Interface mutations in an antibody Fv against the RlmD TRAM domain

The starting design was an antibody Fv that sat across strands and loops of the TRAM domain of RlmD, a 23S rRNA methyltransferase from Francisella tularensis subsp. novicida. All structures and binding outcomes described here were computed predictions, not measurements.

Target: MGRSRHHNKLKEGIFEAEITALSHDGRGIAKVDGKTTFIPFTLPGEVVKFEYTFTKAKFDEAKVVE

Starting design: VH: EVQLVQSGAEVKKPGSSVKVSCKASGGTSSNISASWVRQAPGQGLEWMGGISSLIDDANYAQKFQGRVTITADESTSTAYMELSSLRSEDTAVYYCARLEVGGTPRYSWGQGTLVTVSS VL: NFMLTQPHSVSESPGKTVTISCTRSSGGIFEGGVYWYQQRPGSAPTTVIYRPSGRQSGVPDRFSGSIDSSSNSASLTISGLKTEDEADYYCQSSDYEKSHMVFGGGTKLTVL

Predicted structure:
Amino acid sequence: MGRSRHHNKLKEGIFEAEITALSHDGRGIAKVDGKTTFIPFTLPGEVVKFEYTFTKAKFDEAKVVE
Amino acid sequence: EVQLVQSGAEVKKPGSSVKVSCKASGGTSSNISASWVRQAPGQGLEWMGGISSLIDDANYAQKFQGRVTITADESTSTAYMELSSLRSEDTAVYYCARLEVGGTPRYSWGQGTLVTVSS
Amino acid sequence: NFMLTQPHSVSESPGKTVTISCTRSSGGIFEGGVYWYQQRPGSAPTTVIYRPSGRQSGVPDRFSGSIDSSSNSASLTISGLKTEDEADYYCQSSDYEKSHMVFGGGTKLTVL
């Protein structure tokens, strides 16, 4: 593992979701197909396009595209 | 307009535990996204951990892993930090910092809680 | 995680401009986000800058934040210095993989 976590089944492509909250460290929180995804540099109320960067057992991570 | 009010100062003996509360006044938010940050006398700010209550996610700095527990009660808009196995070097002011949901992100800070650990 | 390095102290005269640096030792400072906090003596911190150039509501526009990705650093710039700006200033960035926040060591600003 090149990082401290596995990248099993990293979802490819561009996805879209609404940001509904912020985490304690200021990342946007979105629910995507029932799973929480952290998306930095977003604000509640925004609908953003994103791509996944990491998948974890409980949470996923992503980045804004555009 | 939202104010964070923390519980009062405490004097504790080594080996004991302390639990500090941080209540948001003037508003009700279902999500509590809060961090606990301490400051020893004459020292800088040190992050202890944080919680995002909407997703039941608490994370701790490695230094405090195993000694700190951070929880939240959404019904009272209150975050808690409990530190166990206290030592004299845990003497510090303990701050909560809470991210408010609104137009732009707003980090509000509580007034601080002095915890003194002495025999 | 990583370290954030700030100068221990800076000083400048009223009306002048000061810049406080914050350098991240590993991982990208832009990707981890940057926040700046002000702490006046005897007081709790207050937030002045988020992400890395947004000003908190009520913060004068003479406070500004910037990023230099090539040096992996952020800067807080305060123009038109006032004696009320005398305080400790902390930068903060995050390790998002661990959901950890890291504070810089702080910079004491003296306005003379």
């Amino acid at each position: 593992m090149g990082r401290s976590r596995h990248h099993n089944k990293l979802k490819e492509g561009i996805f879209e979701a609404e940001i509904t909250a912020l985490s304690h460290d200021g990342r946007g929180i979105a629910k995507v197909d029932g799973k929480t995804t952290f998306i930095p540099f977003t604000l509640p109320g925004e609908v953003v396009k994103f791509e996944y960067t990491f998948t974890k057992a409980k949470f996923d991570e992503a980045k804004v595209v555009e | 307009e939202v104010q964070l009010v923390q519980s009062g100062a405490e004097v504790k003996k080594p080996g004991s535990s302390v639990k500090v509360s941080c209540k948001a006044s003037g508003g009700t938010s279902s999500n509590i996204s809060a961090s606990w940050v301490r400051q020893a006398p004459g020292q800088g700010l040190e992050w202890m951990g944080g919680i995002s209550s909407l997703i039941d996610d608490a994370n701790y700095a490695q230094k405090f892993q195993g000694r700190v527990t951070i929880t939240a009660d959404e019904s009272t808009s209150t975050a808690y930090m409990e530190l166990s196995s206290l030592r004299s070097e845990d003497t510090a002011v303990y701050y909560c910092a809470r991210l408010e949901v609104g137009g732009t992100p707003r980090y509000s800070w509580g007034q601080g809680t002095l915890v003194t650990v002495s025999s | 995680n990583f370290m954030l390095t700030q100068p221990h102290s800076v000083s400048e005269s009223p009306g002048k401009t000061v810049t406080i640096s914050c350098t991240r030792s590993s991982g990208g400072i832009f990707e981890g986000g940057v926040y700046w906090y002000q702490q006046r003596p005897g007081s709790a911190p207050t937030t002045v800058i988020y992400r890395p150039s947004g000003r908190q509501s009520g913060v004068p526009d003479r406070f500004s934040g910037s990023i230099d990705s090539s040096s992996n650093s952020a800067s807080l710039t305060i123009s038109g210095l006032k004696t009320e700006d005398e305080a400790d200033y902390y930068c903060q960035s995050s390790d998002y993989e661990k959901s950890h926040m890291v504070f810089g060591g702080g910079t004491k600003l003296t306005v003379l």

Residues were numbered sequentially along each chain, not by an antibody scheme. The heavy chain lay against target Leu22 to His24, and its Ile55 rested on target Ile29, Thr36, Phe38 and Phe59. The light chain met target His24 to Arg27 and Pro40 to Thr42. Each variant was made from, and compared with, the best design so far, termed the working design.

1. The binder bearing heavy-chain Leu99Phe was predicted to stick to the target better than the starting design. In CDR-H3, leucine had packed only against target Leu22, whereas phenylalanine also reached His24, Asp25 and Gly26. The broader ring probably filled this turn better, outweighing contacts lost elsewhere. This variant became the working design.

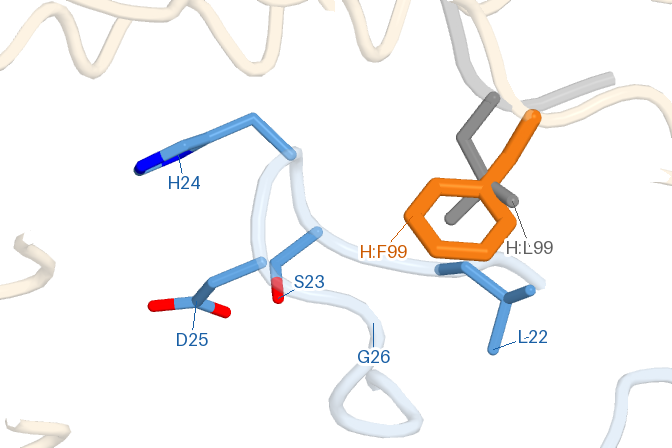
Heavy-chain Leu99Phe beside target Leu22 to Gly26, with the old side chain gray, the new one orange and target residues blue. The close-ups each come from a single predicted structure, whose polar contacts are dashed; the description keeps to bonds found in a majority of the models.

2. Predicted binding after heavy-chain Ile51Tyr and Val101Ala was about the same. Position 51 only grazed target His24 with either side chain. Alanine gave up valine's packing against target Leu22 and Pro44, perhaps offset by heavy-chain Pro105 reaching Leu22 and light-chain Glu97 pairing with target Arg3. Neither mutation was kept.

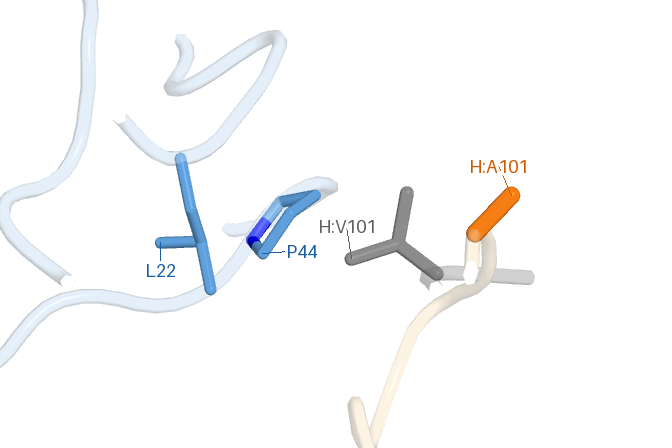
Heavy-chain Val101Ala with target Leu22 and Pro44.

3. For the binder carrying heavy-chain Phe99Tyr and light-chain Phe30Glu, modelled association was slightly favored over the working design. Tyrosine held target Leu22 and Gly26 but released His24 and Asp25, while light-chain position 30 stayed at the fringe of target Phe41. These contacts did not explain the small gain. Both mutations were carried forward.

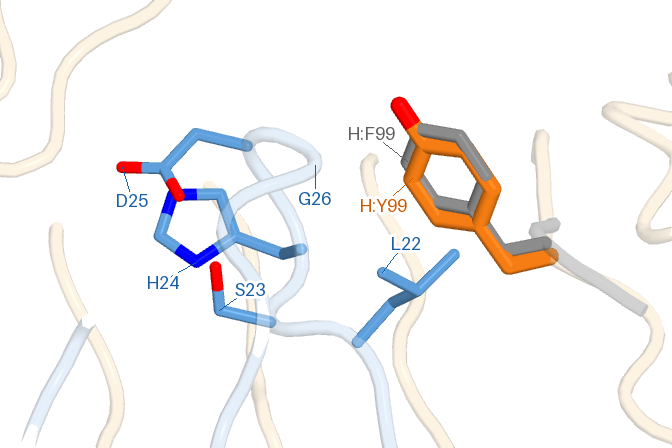
Heavy-chain Phe99Tyr with target Leu22 to Gly26.

4. The binder bearing heavy-chain Ser33Ala and Ser52Thr was predicted to hold the target better. Alanine lost a hydrogen bond to the target Leu22 backbone but still rested against Ser23. Threonine turned a marginal contact into packing against target Ser23 and a hydrogen bond to the His24 backbone. That closer fit may have helped, although the mutations were not tested separately. Both entered the working design.

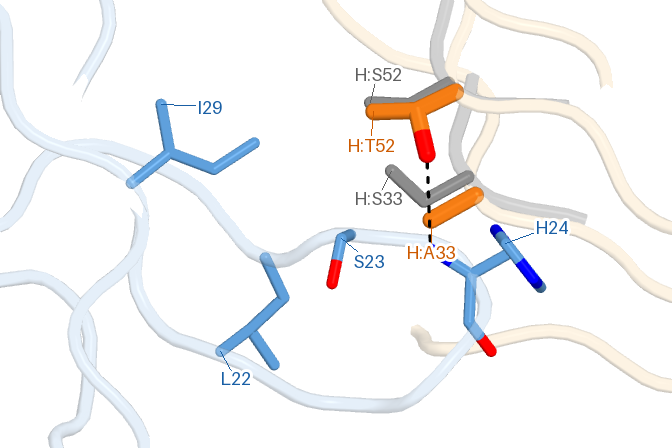
Heavy-chain Ser52Thr and Ser33Ala with target Leu22, Ser23, His24 and Ile29.

5. Computed binding after heavy-chain Thr52His and light-chain Tyr35Lys was far weaker. Histidine kept threonine's contacts and added target Phe38, and lysine hydrogen-bonded to the target Asp25 backbone. However, heavy-chain Asn31, Ile55 and Asp57 lost contacts with target Leu22, Phe38 and Phe59, respectively, suggesting that the new side chains unsettled the surrounding fit. The variant was discarded.

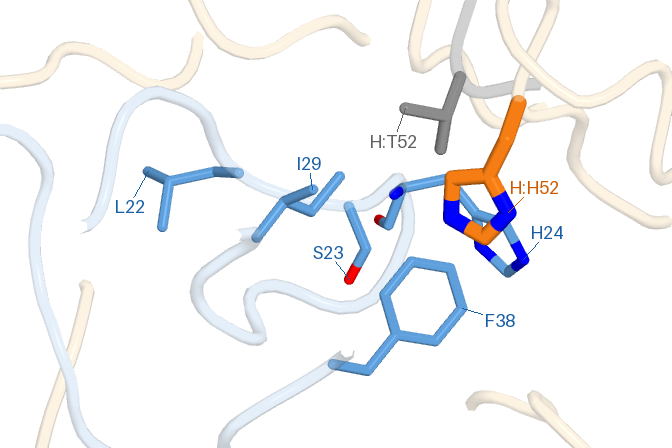
Heavy-chain Thr52His with target Leu22 to His24, Ile29 and Phe38.

6. With light-chain Arg51Phe and Tyr96Arg, predicted association was on par with the working design. Phenylalanine packed against target Phe41 instead of bonding to its backbone, and left Leu43. The new arginine formed a salt bridge with target Asp25 but lost Pro40 and lay near the positive Arg27, so gains and costs plausibly cancelled. Neither mutation was retained.

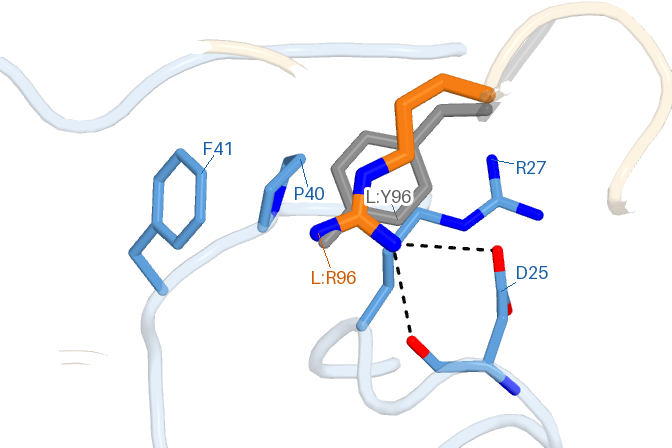
Light-chain Tyr96Arg with target Asp25, Arg27, Pro40 and Phe41.

7. The binder bearing heavy-chain Ala33Met and light-chain Met101Glu was predicted to stick far worse. The methionine at position 33 reached target Leu22, which heavy-chain Tyr99 no longer contacted. Glutamate replaced packing against target His24 and Asp25 with a negative charge beside that aspartate. Crowding, repulsion or both could have been responsible, and the pair was dropped.

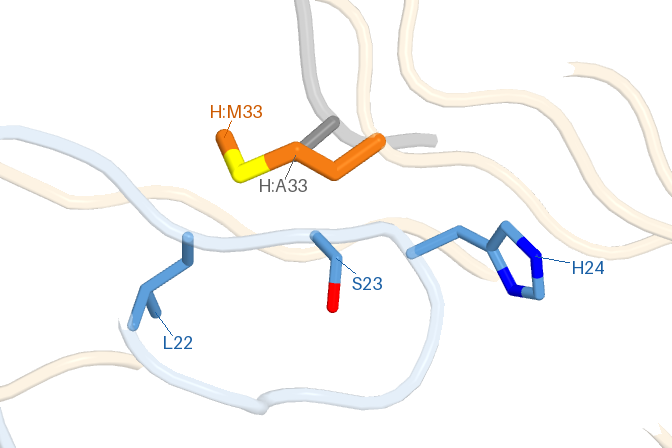
Heavy-chain Ala33Met with target Leu22, Ser23 and His24.

8. Modelled binding after heavy-chain Ile51Tyr and Ile55Glu was weaker. Position 51 again hardly met the target. Glutamate gained a salt bridge to target Lys31 and a hydrogen bond to Thr36, but lost Phe38. A charge probably suited this largely hydrophobic patch less well than isoleucine did. The working design was unchanged.

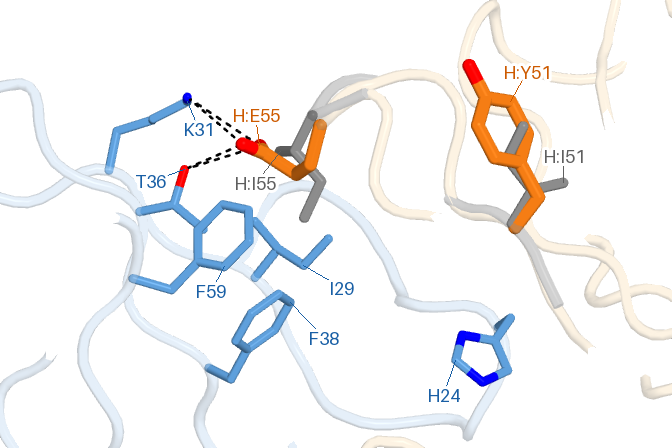
Heavy-chain Ile55Glu and Ile51Tyr with target His24, Ile29, Lys31, Thr36, Phe38 and Phe59.

9. For the binder carrying light-chain Gly33Tyr and Glu97Arg, computed association roughly matched the working design. Tyrosine settled against target Phe41. Arginine traded a backbone hydrogen bond with target Lys56 for packing against Phe54 and a salt bridge with Glu61. The added contacts brought no evident advantage, and neither mutation was kept.

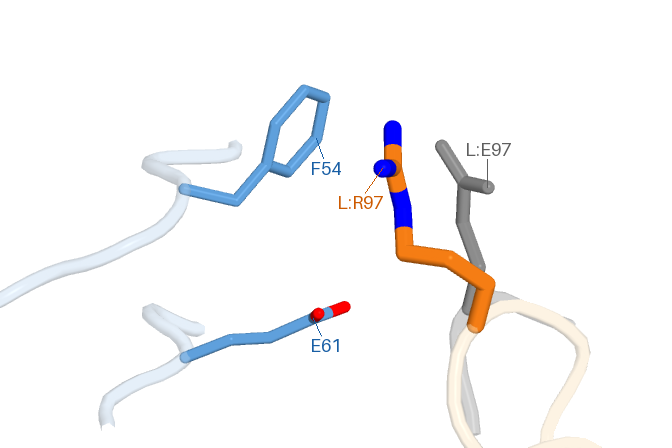
Light-chain Glu97Arg with target Phe54 and Glu61.

10. The binder bearing heavy-chain Pro105Met and light-chain Glu97Gln was expected to stick about as well as the working design. Methionine retained target Leu43 and added Leu22. Glutamine preserved the backbone hydrogen bond to target Lys56, which required no side-chain charge. The variant was set aside.

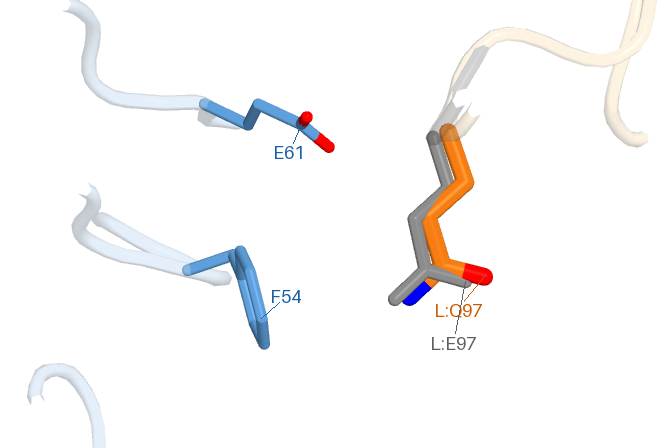
Light-chain Glu97Gln with target Phe54 and Glu61.

11. Predicted binding after heavy-chain Ala33Ser and light-chain Tyr96Phe was essentially unchanged. Serine regained its hydrogen bond to the target Leu22 backbone. Phenylalanine kept tyrosine's contacts with target Asp25, Arg27 and Pro40 and added Phe41, suggesting that a hydroxyl mattered little at either position. Neither mutation was adopted.

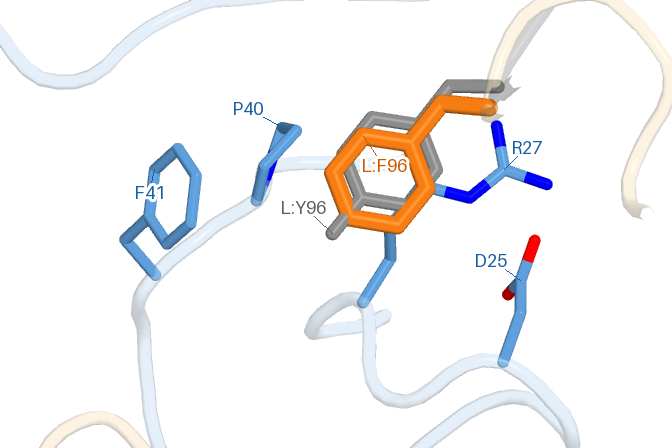
Light-chain Tyr96Phe with target Asp25, Arg27, Pro40 and Phe41.

12. With heavy-chain Ile51Gln and Tyr99Val, modelled association was slightly disfavored relative to the working design. Position 51 remained peripheral, while valine kept target Leu22 and exchanged Gly26 for His24. Like leucine earlier, it lacked the Gly26 contact made by both aromatic residues, a possible reason for the small decline. The variant was not kept.

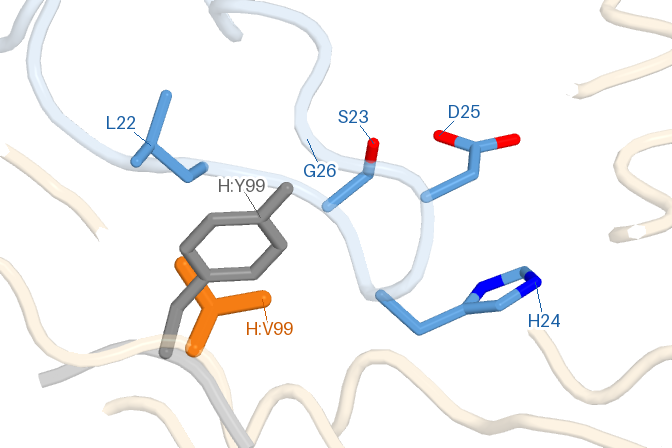
Heavy-chain Tyr99Val with target Leu22 to Gly26.

13. The binder bearing light-chain Arg51Phe and Met101Leu was predicted to hold the target about equally well. Phenylalanine stayed against target Leu43 without arginine's hydrogen bond to the Phe41 backbone. Leucine kept target Asp25 but lost His24. Both positions appeared to tolerate these nonpolar replacements, but the working design stood.

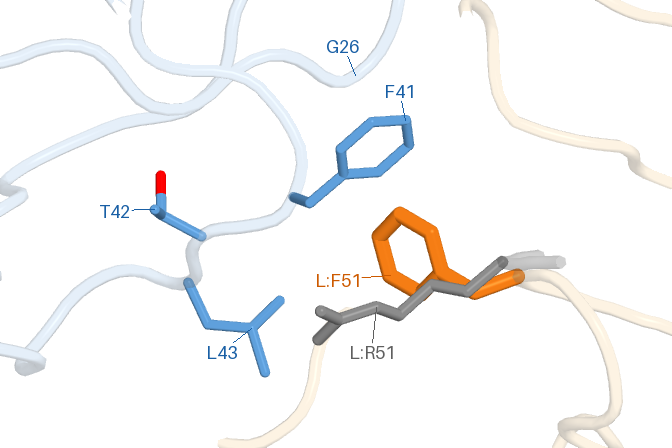
Light-chain Arg51Phe with target Gly26 and Phe41 to Leu43.

14. Computed binding after heavy-chain Ala33Trp and light-chain Tyr35Thr was far weaker. Tryptophan spread beyond target Ser23 onto Leu22 and His24, and threonine lost tyrosine's faint contact with target Asp25 and Gly26. As in variant 7, heavy-chain Tyr99 lost target Leu22. This suggested crowding at position 33, although both variants carried a second mutation. The pair was rejected.

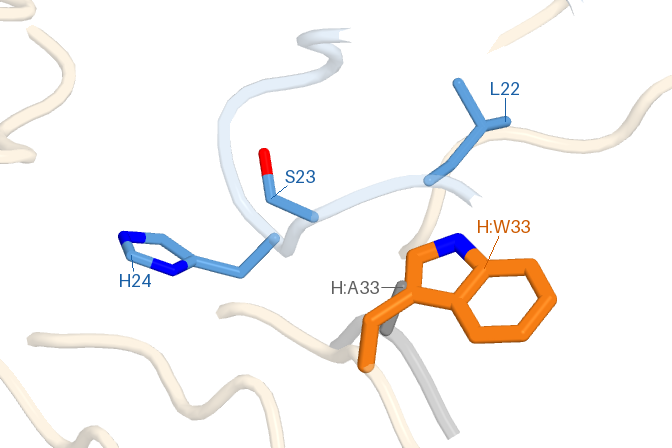
Heavy-chain Ala33Trp with target Leu22, Ser23 and His24.

15. For the binder carrying heavy-chain Tyr99Phe and light-chain Glu97Ser, predicted association was comparable to the working design. Phenylalanine recovered target His24 and Asp25, while serine lacked the backbone hydrogen bond to target Lys56. Either aromatic ring seemed adequate at position 99. Neither mutation was carried forward.

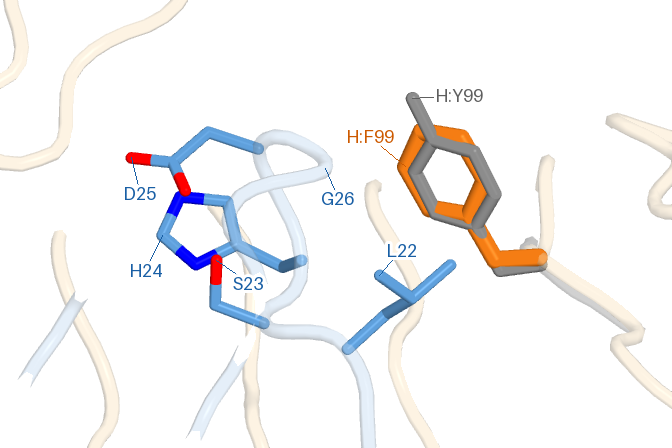
Heavy-chain Tyr99Phe with target Leu22 to Gly26.

16. Modelled binding after heavy-chain Ser35Gln and Ile55Leu was weaker. Serine had brushed target His24, whereas glutamine made no lasting contact. Leucine kept target Thr36, Phe38 and Phe59 and added Ile29, although heavy-chain Asp57 lost Phe59. The contacts did not clearly explain the decline, and the variant was discarded.

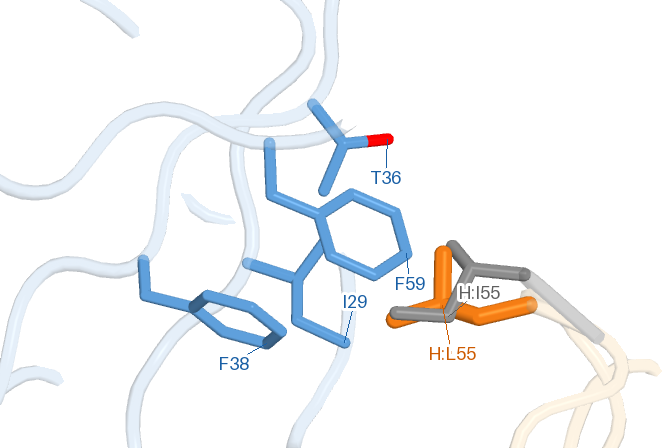
Heavy-chain Ile55Leu with target Ile29, Thr36, Phe38 and Phe59.

The best design overall was variant 4, which carried heavy-chain Ser33Ala, Ser52Thr and Leu99Tyr and light-chain Phe30Glu. It was predicted to bind far better than the starting design, and its interface was modelled with confidence.

Final design: VH: EVQLVQSGAEVKKPGSSVKVSCKASGGTSSNIAASWVRQAPGQGLEWMGGITSLIDDANYAQKFQGRVTITADESTSTAYMELSSLRSEDTAVYYCARYEVGGTPRYSWGQGTLVTVSS VL: NFMLTQPHSVSESPGKTVTISCTRSSGGIEEGGVYWYQQRPGSAPTTVIYRPSGRQSGVPDRFSGSIDSSSNSASLTISGLKTEDEADYYCQSSDYEKSHMVFGGGTKLTVL

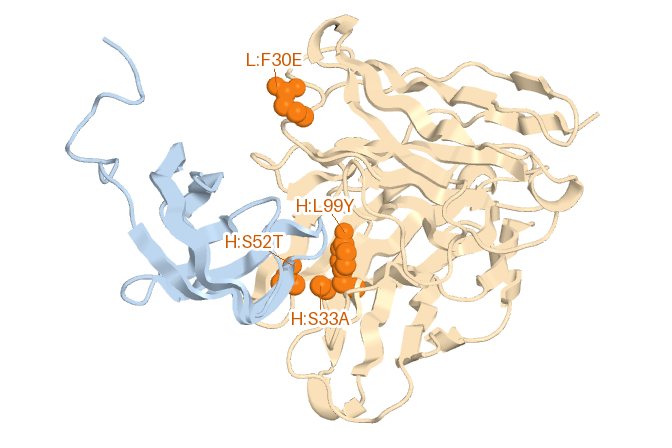
The final complex, with the target pale blue, the binder pale orange and side chains that differ from the starting design shown as orange spheres.

Overall, the predictions favored a close fit around target Leu22 to Arg27. On the heavy chain, this meant an aromatic ring at position 99 against target Leu22 and Gly26, the only preference isolated by a single mutation. Paired mutations pointed to a small alanine or serine at position 33, threonine at 52 beside the target His24 backbone, and isoleucine at 55 on target Phe38 and Phe59. The light chain appeared more permissive: position 96 accepted tyrosine, phenylalanine or arginine against target Asp25 and Arg27, position 101 accepted methionine or leucine, and positions 51 and 97 tolerated changes of charge. The predictions disfavored variants with bulk at heavy-chain position 33 or 52, or with a negative charge at heavy-chain 55 or light-chain 101, even when they formed new contacts.